# A minibinder against a DUF721 domain-containing protein from the Parcubacteria group

Target sequence: MLISINRVLSLKIKEFKLEKAIEFKKIQKDWDAHIEKSIGDGFKNKSKPVRLKDGFLTVVCLNSVWANEFQFKQTILVDCINKKRANPLVSKIRFIS

Starting binder: SEAAEARELFELFASAFLDAARAIPPRFEREARRNHRGVRRAFDRSNNARPGDAERLLRRYLRALDRLLRRFVGGQHPEMQRAFD

This is the structural model for those sequences.
């Protein structure tokens, strides 16, 4: 049943060319979990991914102070996002306010 | 559970599809959201349903999306692709 549903969804994802969009939605869904695991609970709910293009993830932060704080954590976050993926998905994160 | 995983995959797909739908006329977006809500309600009503029911609902959902796309964008989904490029 799950395998059958996964096959139907996989075929439609390819037909609609939604592969990149699905991966971005997964990053959005998992974002605060990545934050908690890699840089700590204090950074949760302070930012949100808004776009992924050509390996560049754009993340909107609450303000410029938080954007600066997140910038120091970029490498750790990139590694966390890519950790369980067959191919690196994110090469760089741009933090904006 | 397997049912929870199927529901999660449906929600991820629908979320990505609805984002692309915003790049197309508002009437298309409204129809797509109505279709998504209808299927979510059907999933809720089919809670603990037999294994094949979830697949059948998903296949019906995807066929309805294909019909909607043909109505508004001619069936090849170029507007969907452009929305994510």
């Amino acid at each position: 049943m799950l395998i059958s549903i996964n096959r139907v969804l996989s075929l439609k994802i390819k037909e609609f060319k939604l592969e990149k969009a699905i991966e971005f939605k997964k990053i959005q869904k998992d974002w605060d979990a990545h934050i908690e695991k890699s840089i700590g609970d204090g950074f949760k709910n302070k930012s949100k991914p808004v776009r992924l293009k050509d390996g560049f993830l754009t993340v909107v932060c609450l303000n410029s102070v938080w954007a600066n704080e997140f910038q120091f954590k970029q490498t750790i976050l990139v590694d966390c996002i890519n950790k369980k993926r067959a191919n690196p998905l994110v090469s760089k994160i741009r933090f904006i306010s | 559970s397997e049912a929870a995983e199927a529901r999660e995959l449906f929600e991820l797909f629908a979320s990505a599809f609805l984002d692309a739908a915003r790049a197309i006329p508002p009437r298309f977006e409204r129809e797509a959201r109505r279709n998504h809500r209808g299927v979510r309600r059907a999933f809720d009503r089919s809670n603990n349903a037999r294994p094949g029911d979830a697949e059948r609902l998903l296949r019906r959902y995807l066929r309805a999306l294909d019909r909607l796309l043909r109505r508004f964008v001619g069936g090849q989904h170029p507007e969907m692709q452009r929305a994510f490029d």

All structures and outcomes here were predicted by computation, and none was checked by experiment.

## Helices 1 and 3 against the target's lysines

The first variant swapped the binder's Asp66 to Tyr. This helix 3 aspartate formed a salt bridge with the target's Lys12, close to the like charge of its Glu15. The predicted verdict was destabilizing relative to the starting design, our initial reference. No reliable pose emerged, and losing the salt bridge probably cost more than relieving the repulsion gained.

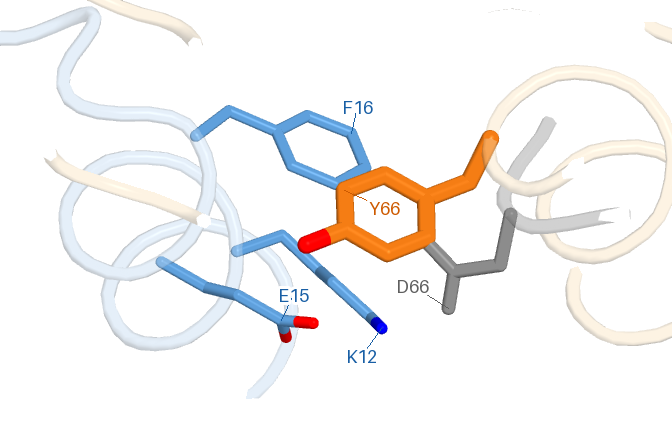
Asp66 to Tyr, overlaid on the reference pose near the target's Lys12, Glu15 and Phe16, with the old side chain gray, the new one orange and target residues blue. Throughout, dashed lines are the polar contacts of just the one model drawn; the description keeps to bonds found in a majority of the models.

Next came Ser15 to Gln, Ala16 to Gln and Asp19 to Phe, all on helix 1. Ser15 had hydrogen-bonded to the target's Lys25, Asp19 had paired with that lysine, and Ala16 had rested against the target's Ala21 and Ile22. In the prediction, the change seemed to hurt badly. The binder could not be placed with confidence; lost polar partners or added bulk could each have been responsible.

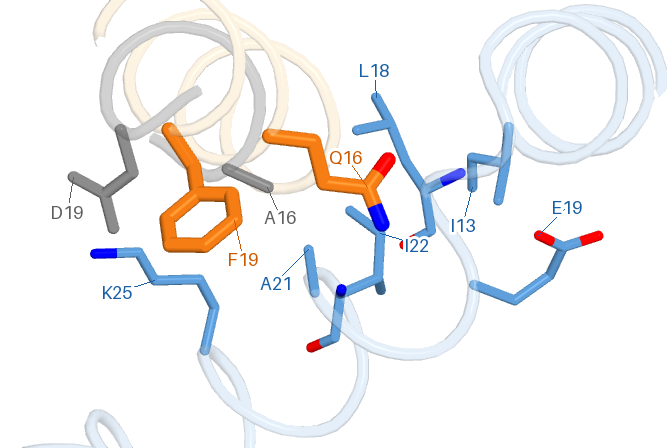
Ala16 to Gln and Asp19 to Phe, overlaid on the reference pose near the target's Ala21, Ile22 and Lys25.

Leu12 to Lys was paired with Gln81 to Trp. Leu12 lay along the target's Lys25 and Lys26, while Gln81, on helix 4, had no lasting contact. Once these swaps were made, the binder was expected to grip far more loosely. Its pose was uncertain. A positive charge among lysines was the obvious suspect, though the tryptophan could not be excluded.

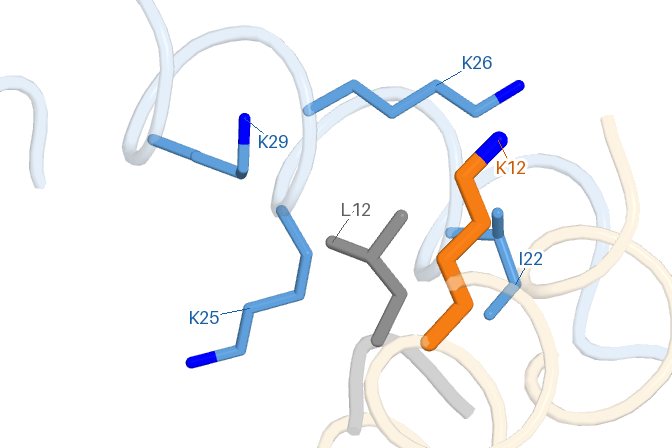
Leu12 to Lys, overlaid on the reference pose beside the target's Ile22, Lys25, Lys26 and Lys29.

## The nonpolar face and its edges

The binder's Leu9, which touched the target's Asn6 and Leu9, was swapped to Met. Predicted affinity stayed about where it was, and the reference was kept. Methionine reached the same residues, suggesting that a similarly sized nonpolar chain sufficed.

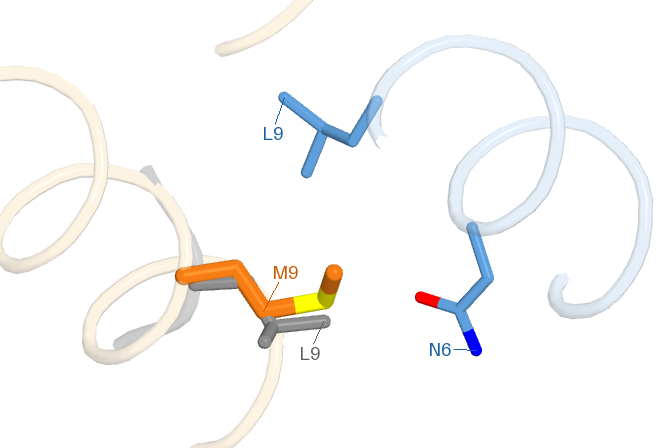
Leu9 to Met beside the target's Asn6 and Leu9.

Another variant combined Leu12 to Met, Phe13 to Tyr and Asp66 to Pro. Leu12 and Asp66 met the lysines already described, and Phe13 sat among the target's Leu9, Lys12, Ile13, Phe16 and Leu18. The swaps rendered the modelled binder less potent, with no dependable pose. Proline removed a salt bridge and may have distorted helix 3, while tyrosine brought a hydroxyl to a greasy patch, but these effects were not separable.

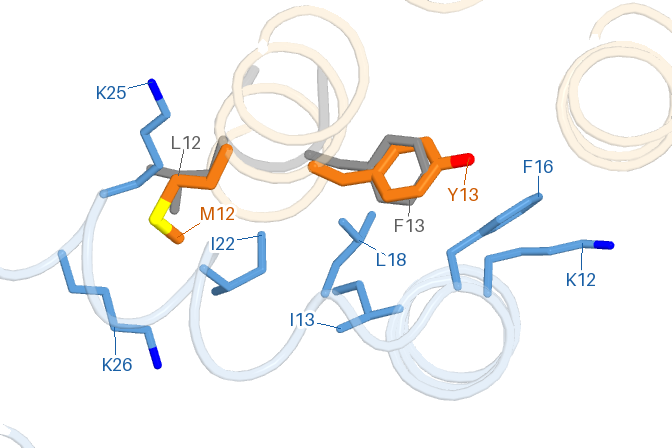
Phe13 to Tyr and Leu12 to Met among the target's Ile13, Phe16, Leu18, Lys25 and Lys26.

Glu5 to Met, Ala6 to Ile and Leu69 to Asp went in together. Glu5 had no regular partner, Ala6 touched the target's Ile5, and Leu69 leaned on its Phe16. The computed verdict was strongly destabilizing, and the pose was unresolved. A carboxylate against an aromatic face looked unfavorable, although isoleucine might also have crowded position 6.

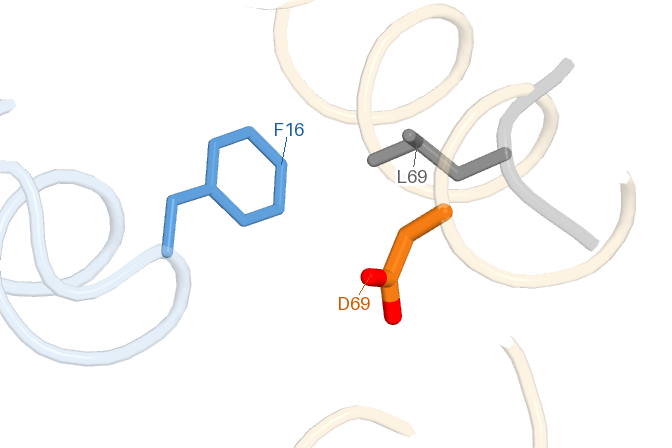
Leu69 to Asp, overlaid on the reference pose beside the target's Phe16.

Asp19 to Arg was tried with Pro51 to Phe, replacing the salt-bridge partner of the target's Lys25 and a helix 3 proline without stable target contacts. The pair seemed to do great harm to predicted binding. No trustworthy pose remained. Arginine would be expected to repel Lys25, but the proline may also have mattered to the fold.

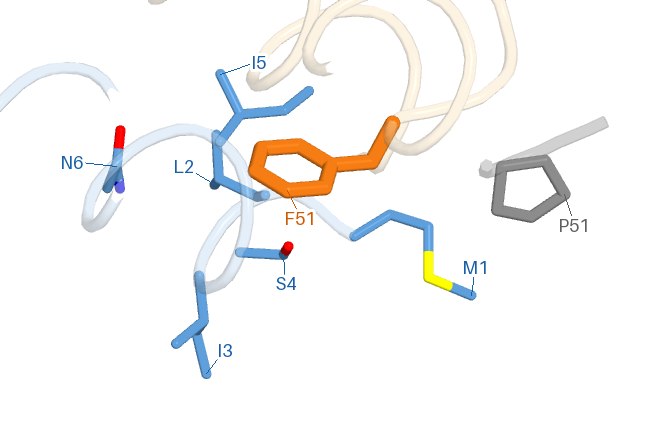
Pro51 to Phe, overlaid on the reference pose near the target's Met1 through Asn6.

Glu5 to Ala accompanied Leu12 to Gln, changing a residue clear of the target and the leucine against the target's Lys25 and Lys26. The predicted grip was far looser, again without a settled pose. Lysine side chains are largely hydrocarbon, and leucine probably suited those stems better than glutamine did, though position 12 was never changed alone.

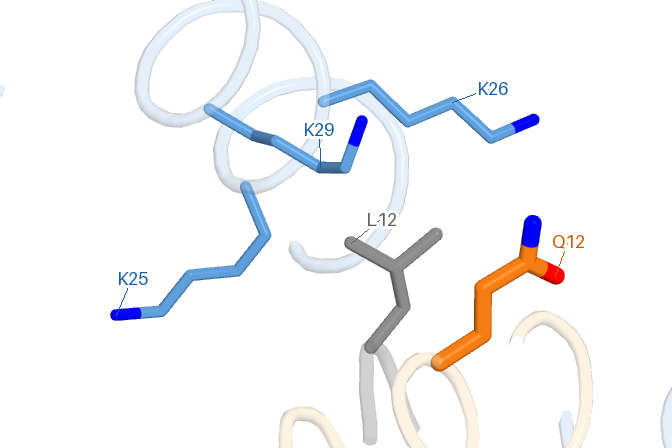
Leu12 to Gln, overlaid on the reference pose beside the target's Lys25, Lys26 and Lys29.

Glu29 to Ala on helix 2 and Val73 to Phe on helix 3 changed residues with no consistent target contact. With these swaps, predicted affinity rose, and the variant became the reference. Neither new side chain engaged the target steadily, so the contacts did not explain the gain.

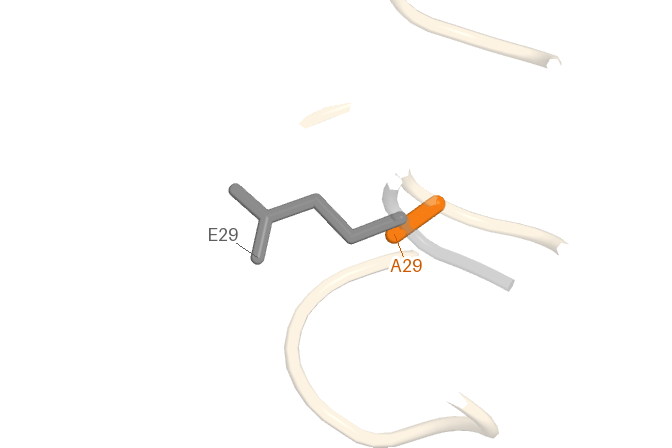
Glu29 to Ala, with no target residue near enough to draw.

The binder's Phe17, which lay against the target's Phe16 and Leu18, was swapped to Leu. This rendered the binder less potent in the model. Leucine lost those contacts, probably for lack of reach, and the pose shifted. The binder's Leu12 gained the target's Ile22, but its Phe13 left the target's Lys12, which now had the like-charged binder Arg70 nearby.

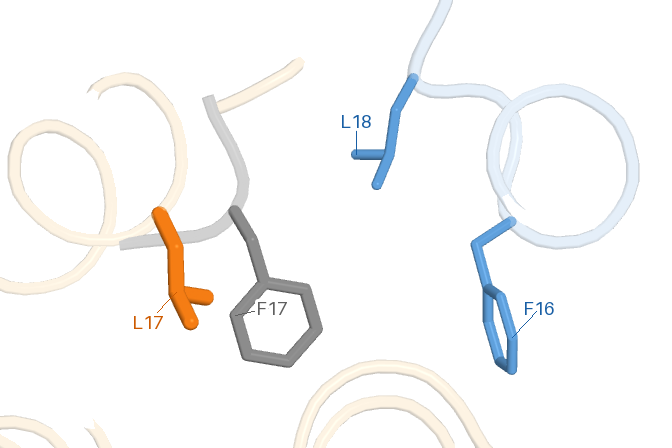
Phe17 to Leu beside the target's Phe16 and Leu18.

## Around the target's Lys29 and Lys12

Glu8 to Asp shortened a helix 1 side chain that both lay against the target's Lys29 and paired with its charge. The predicted verdict was neutral, leaving the reference unchanged. Aspartate lost the packing but kept the salt bridge, so length seemed to matter little.

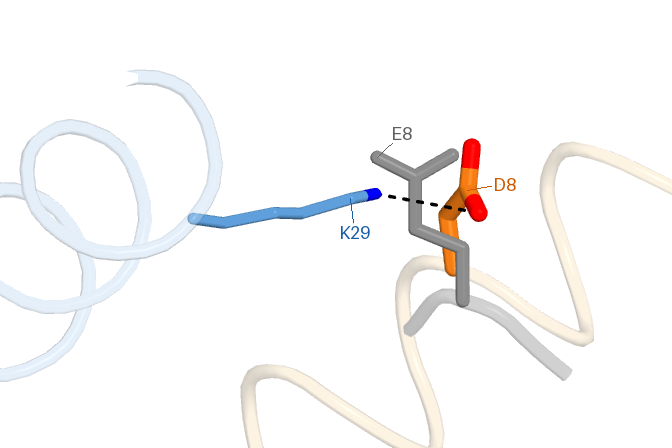
Glu8 to Asp beside the target's Lys29.

Asp66 to Tyr returned, now with Gln81 to Glu. Asp66 still paired with the target's Lys12, and Gln81 grazed its Glu15. The change seemed to hurt predicted binding. In a shifted pose, tyrosine found the target's Phe16, Glu81 had no steady partner, and the binder's Phe17 came off Phe16. As with the earlier swaps at position 66, the missing salt bridge was a plausible cause.

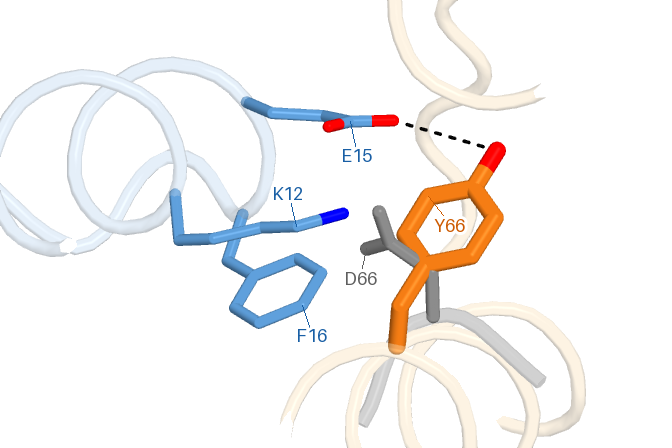
Asp66 to Tyr near the target's Lys12, Glu15 and Phe16, with the old binder overlaid on the new pose.

Leu62 to Glu replaced a helix 3 residue that, in the current reference, touched the target's Leu9. Once it was made, the binder was predicted to grip far more tightly, and this variant became the reference. Glu62 lay along the target's Val8 and Lys12 and formed a salt bridge with the lysine. Glutamate probably fitted because it offered both a short hydrocarbon stem and a complementary charge.

The pose moved too, which may have contributed. The binder's Glu8 gained a salt bridge to the target's Lys26, while its Phe13 withdrew from the target's Lys12 and Ile13.

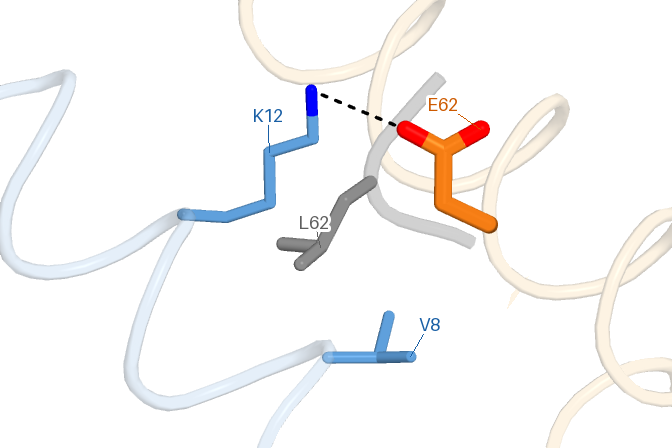
Leu62 to Glu beside the target's Val8 and Lys12, with the old binder overlaid on the new pose.

## Around the target's Phe16 and Ile5

Ser46 to Ala on helix 2 was combined with Gln81 to Arg and Phe84 to Leu on helix 4. Ser46 brushed the target's Ile5, Gln81 skimmed its Phe16, Lys17 and Leu18, and Phe84 rested on its Leu18 and Ala21. Computed affinity rose, and all three swaps entered the reference.

Arg81 hydrogen-bonded to the backbone of the target's Phe16 and Lys17. Leu84 kept only Ala21, Ala46 still just brushed Ile5, and the binder's Leu58 picked up the target's Leu2. Arginine's long reach and hydrogen-bond donors offered the likeliest explanation, but no swap was isolated.

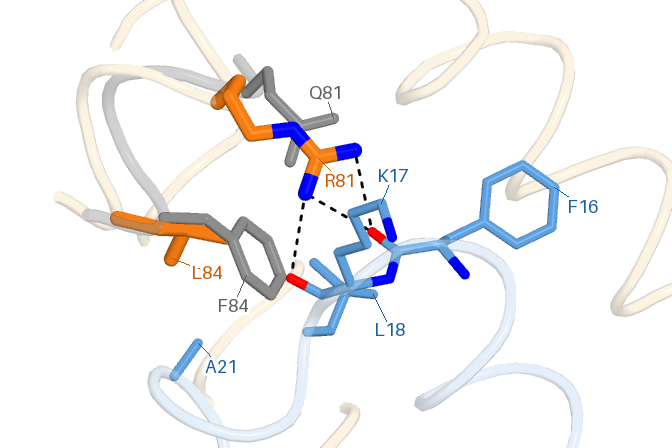
Gln81 to Arg and Phe84 to Leu beside the target's Phe16, Lys17, Leu18 and Ala21.

Phe73 to Val reversed an earlier swap, removing a ring that by now touched the target's Leu18. It rendered the binder neither more nor less potent in the prediction, and Phe73 stayed. Valine met the target's Phe16 instead, while the binder's Phe13 and Leu84 covered Leu18, apparently compensating.

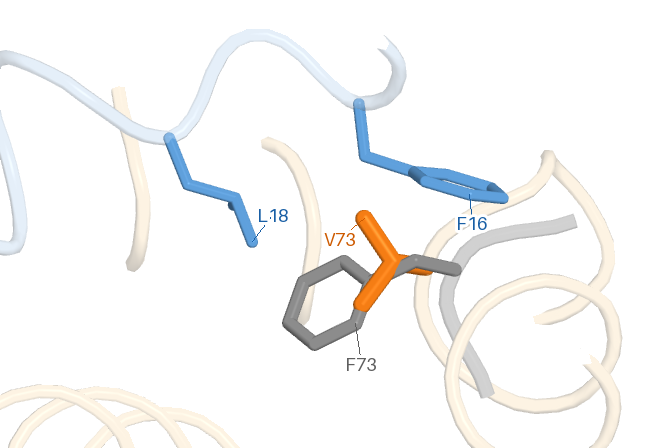
Phe73 to Val beside the target's Phe16 and Leu18.

Tyr61 to Trp enlarged a helix 3 ring lying against the target's Ile5 and Val8. The modelled verdict was neutral, so tyrosine was retained. Tryptophan also reached the target's Leu9, but the binder's Phe13 and Leu65 lost that residue, suggesting that contact was merely redistributed.

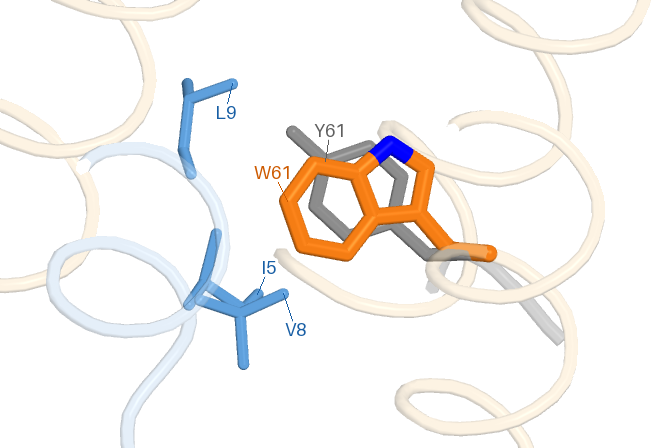
Tyr61 to Trp beside the target's Ile5, Val8 and Leu9.

Arg70 to Ile replaced a helix 3 residue that paired with the target's Glu15, touched its Phe16 and sat near its like-charged Lys12. The change seemed to do little to predicted binding, and arginine was kept. Isoleucine held only the Phe16 contact, so the lost attraction and repulsion may have cancelled.

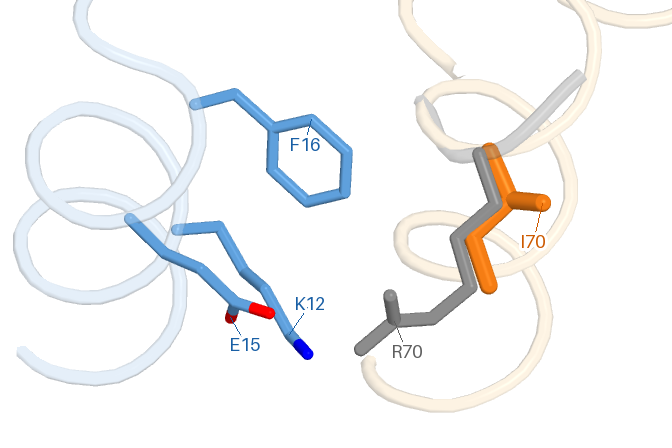
Arg70 to Ile beside the target's Lys12, Glu15 and Phe16.

## The interface as a whole

The best design carried Glu29 to Ala, Ser46 to Ala, Leu62 to Glu, Val73 to Phe, Gln81 to Arg and Phe84 to Leu. It was predicted to bind far better than the start, with a confidently modelled interface.

Final binder: SEAAEARELFELFASAFLDAARAIPPRFAREARRNHRGVRRAFDRANNARPGDAERLLRRYERALDRLLRRFFGGQHPEMRRALD

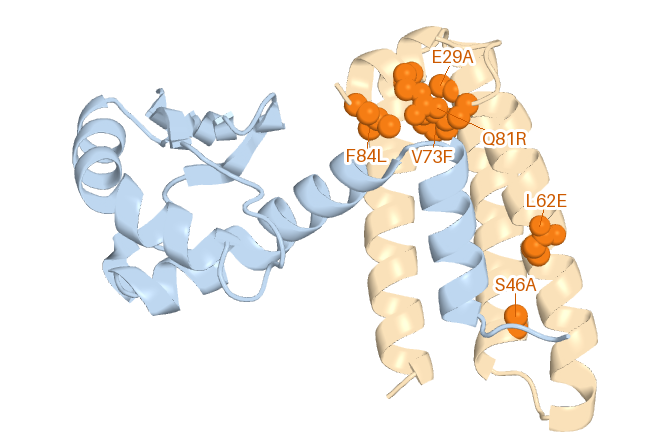
The final complex, with the target pale blue, the binder pale orange and side chains that differ from the start as orange spheres.

The predictions favored acidic partners for the target's lysines: binder Glu62 and Asp66 for Lys12, Asp19 for Lys25, and Glu or Asp at position 8 for Lys29. Glu62 had the clearest support, as a lone swap with a large effect.

Alongside these, they favored nonpolar packing: binder Leu12 along the lysine stems, Leu or Met at position 9 and Phe13 against the target's Leu9, Leu58 and an aromatic at 61 against its Ile5 and Val8, and Leu69 against its Phe16. Phenylalanine beat leucine at binder position 17, though it no longer contacted the target steadily in the final pose. Arg81 suited the backbone at the target's Phe16 and Lys17, while positions 70 and 73 tolerated the alternatives tried.

The predictions argued against removing the acid at binder position 66 and, on the weaker evidence of combined swaps, against losing Asp19 or putting polar or charged side chains at 12 and 69.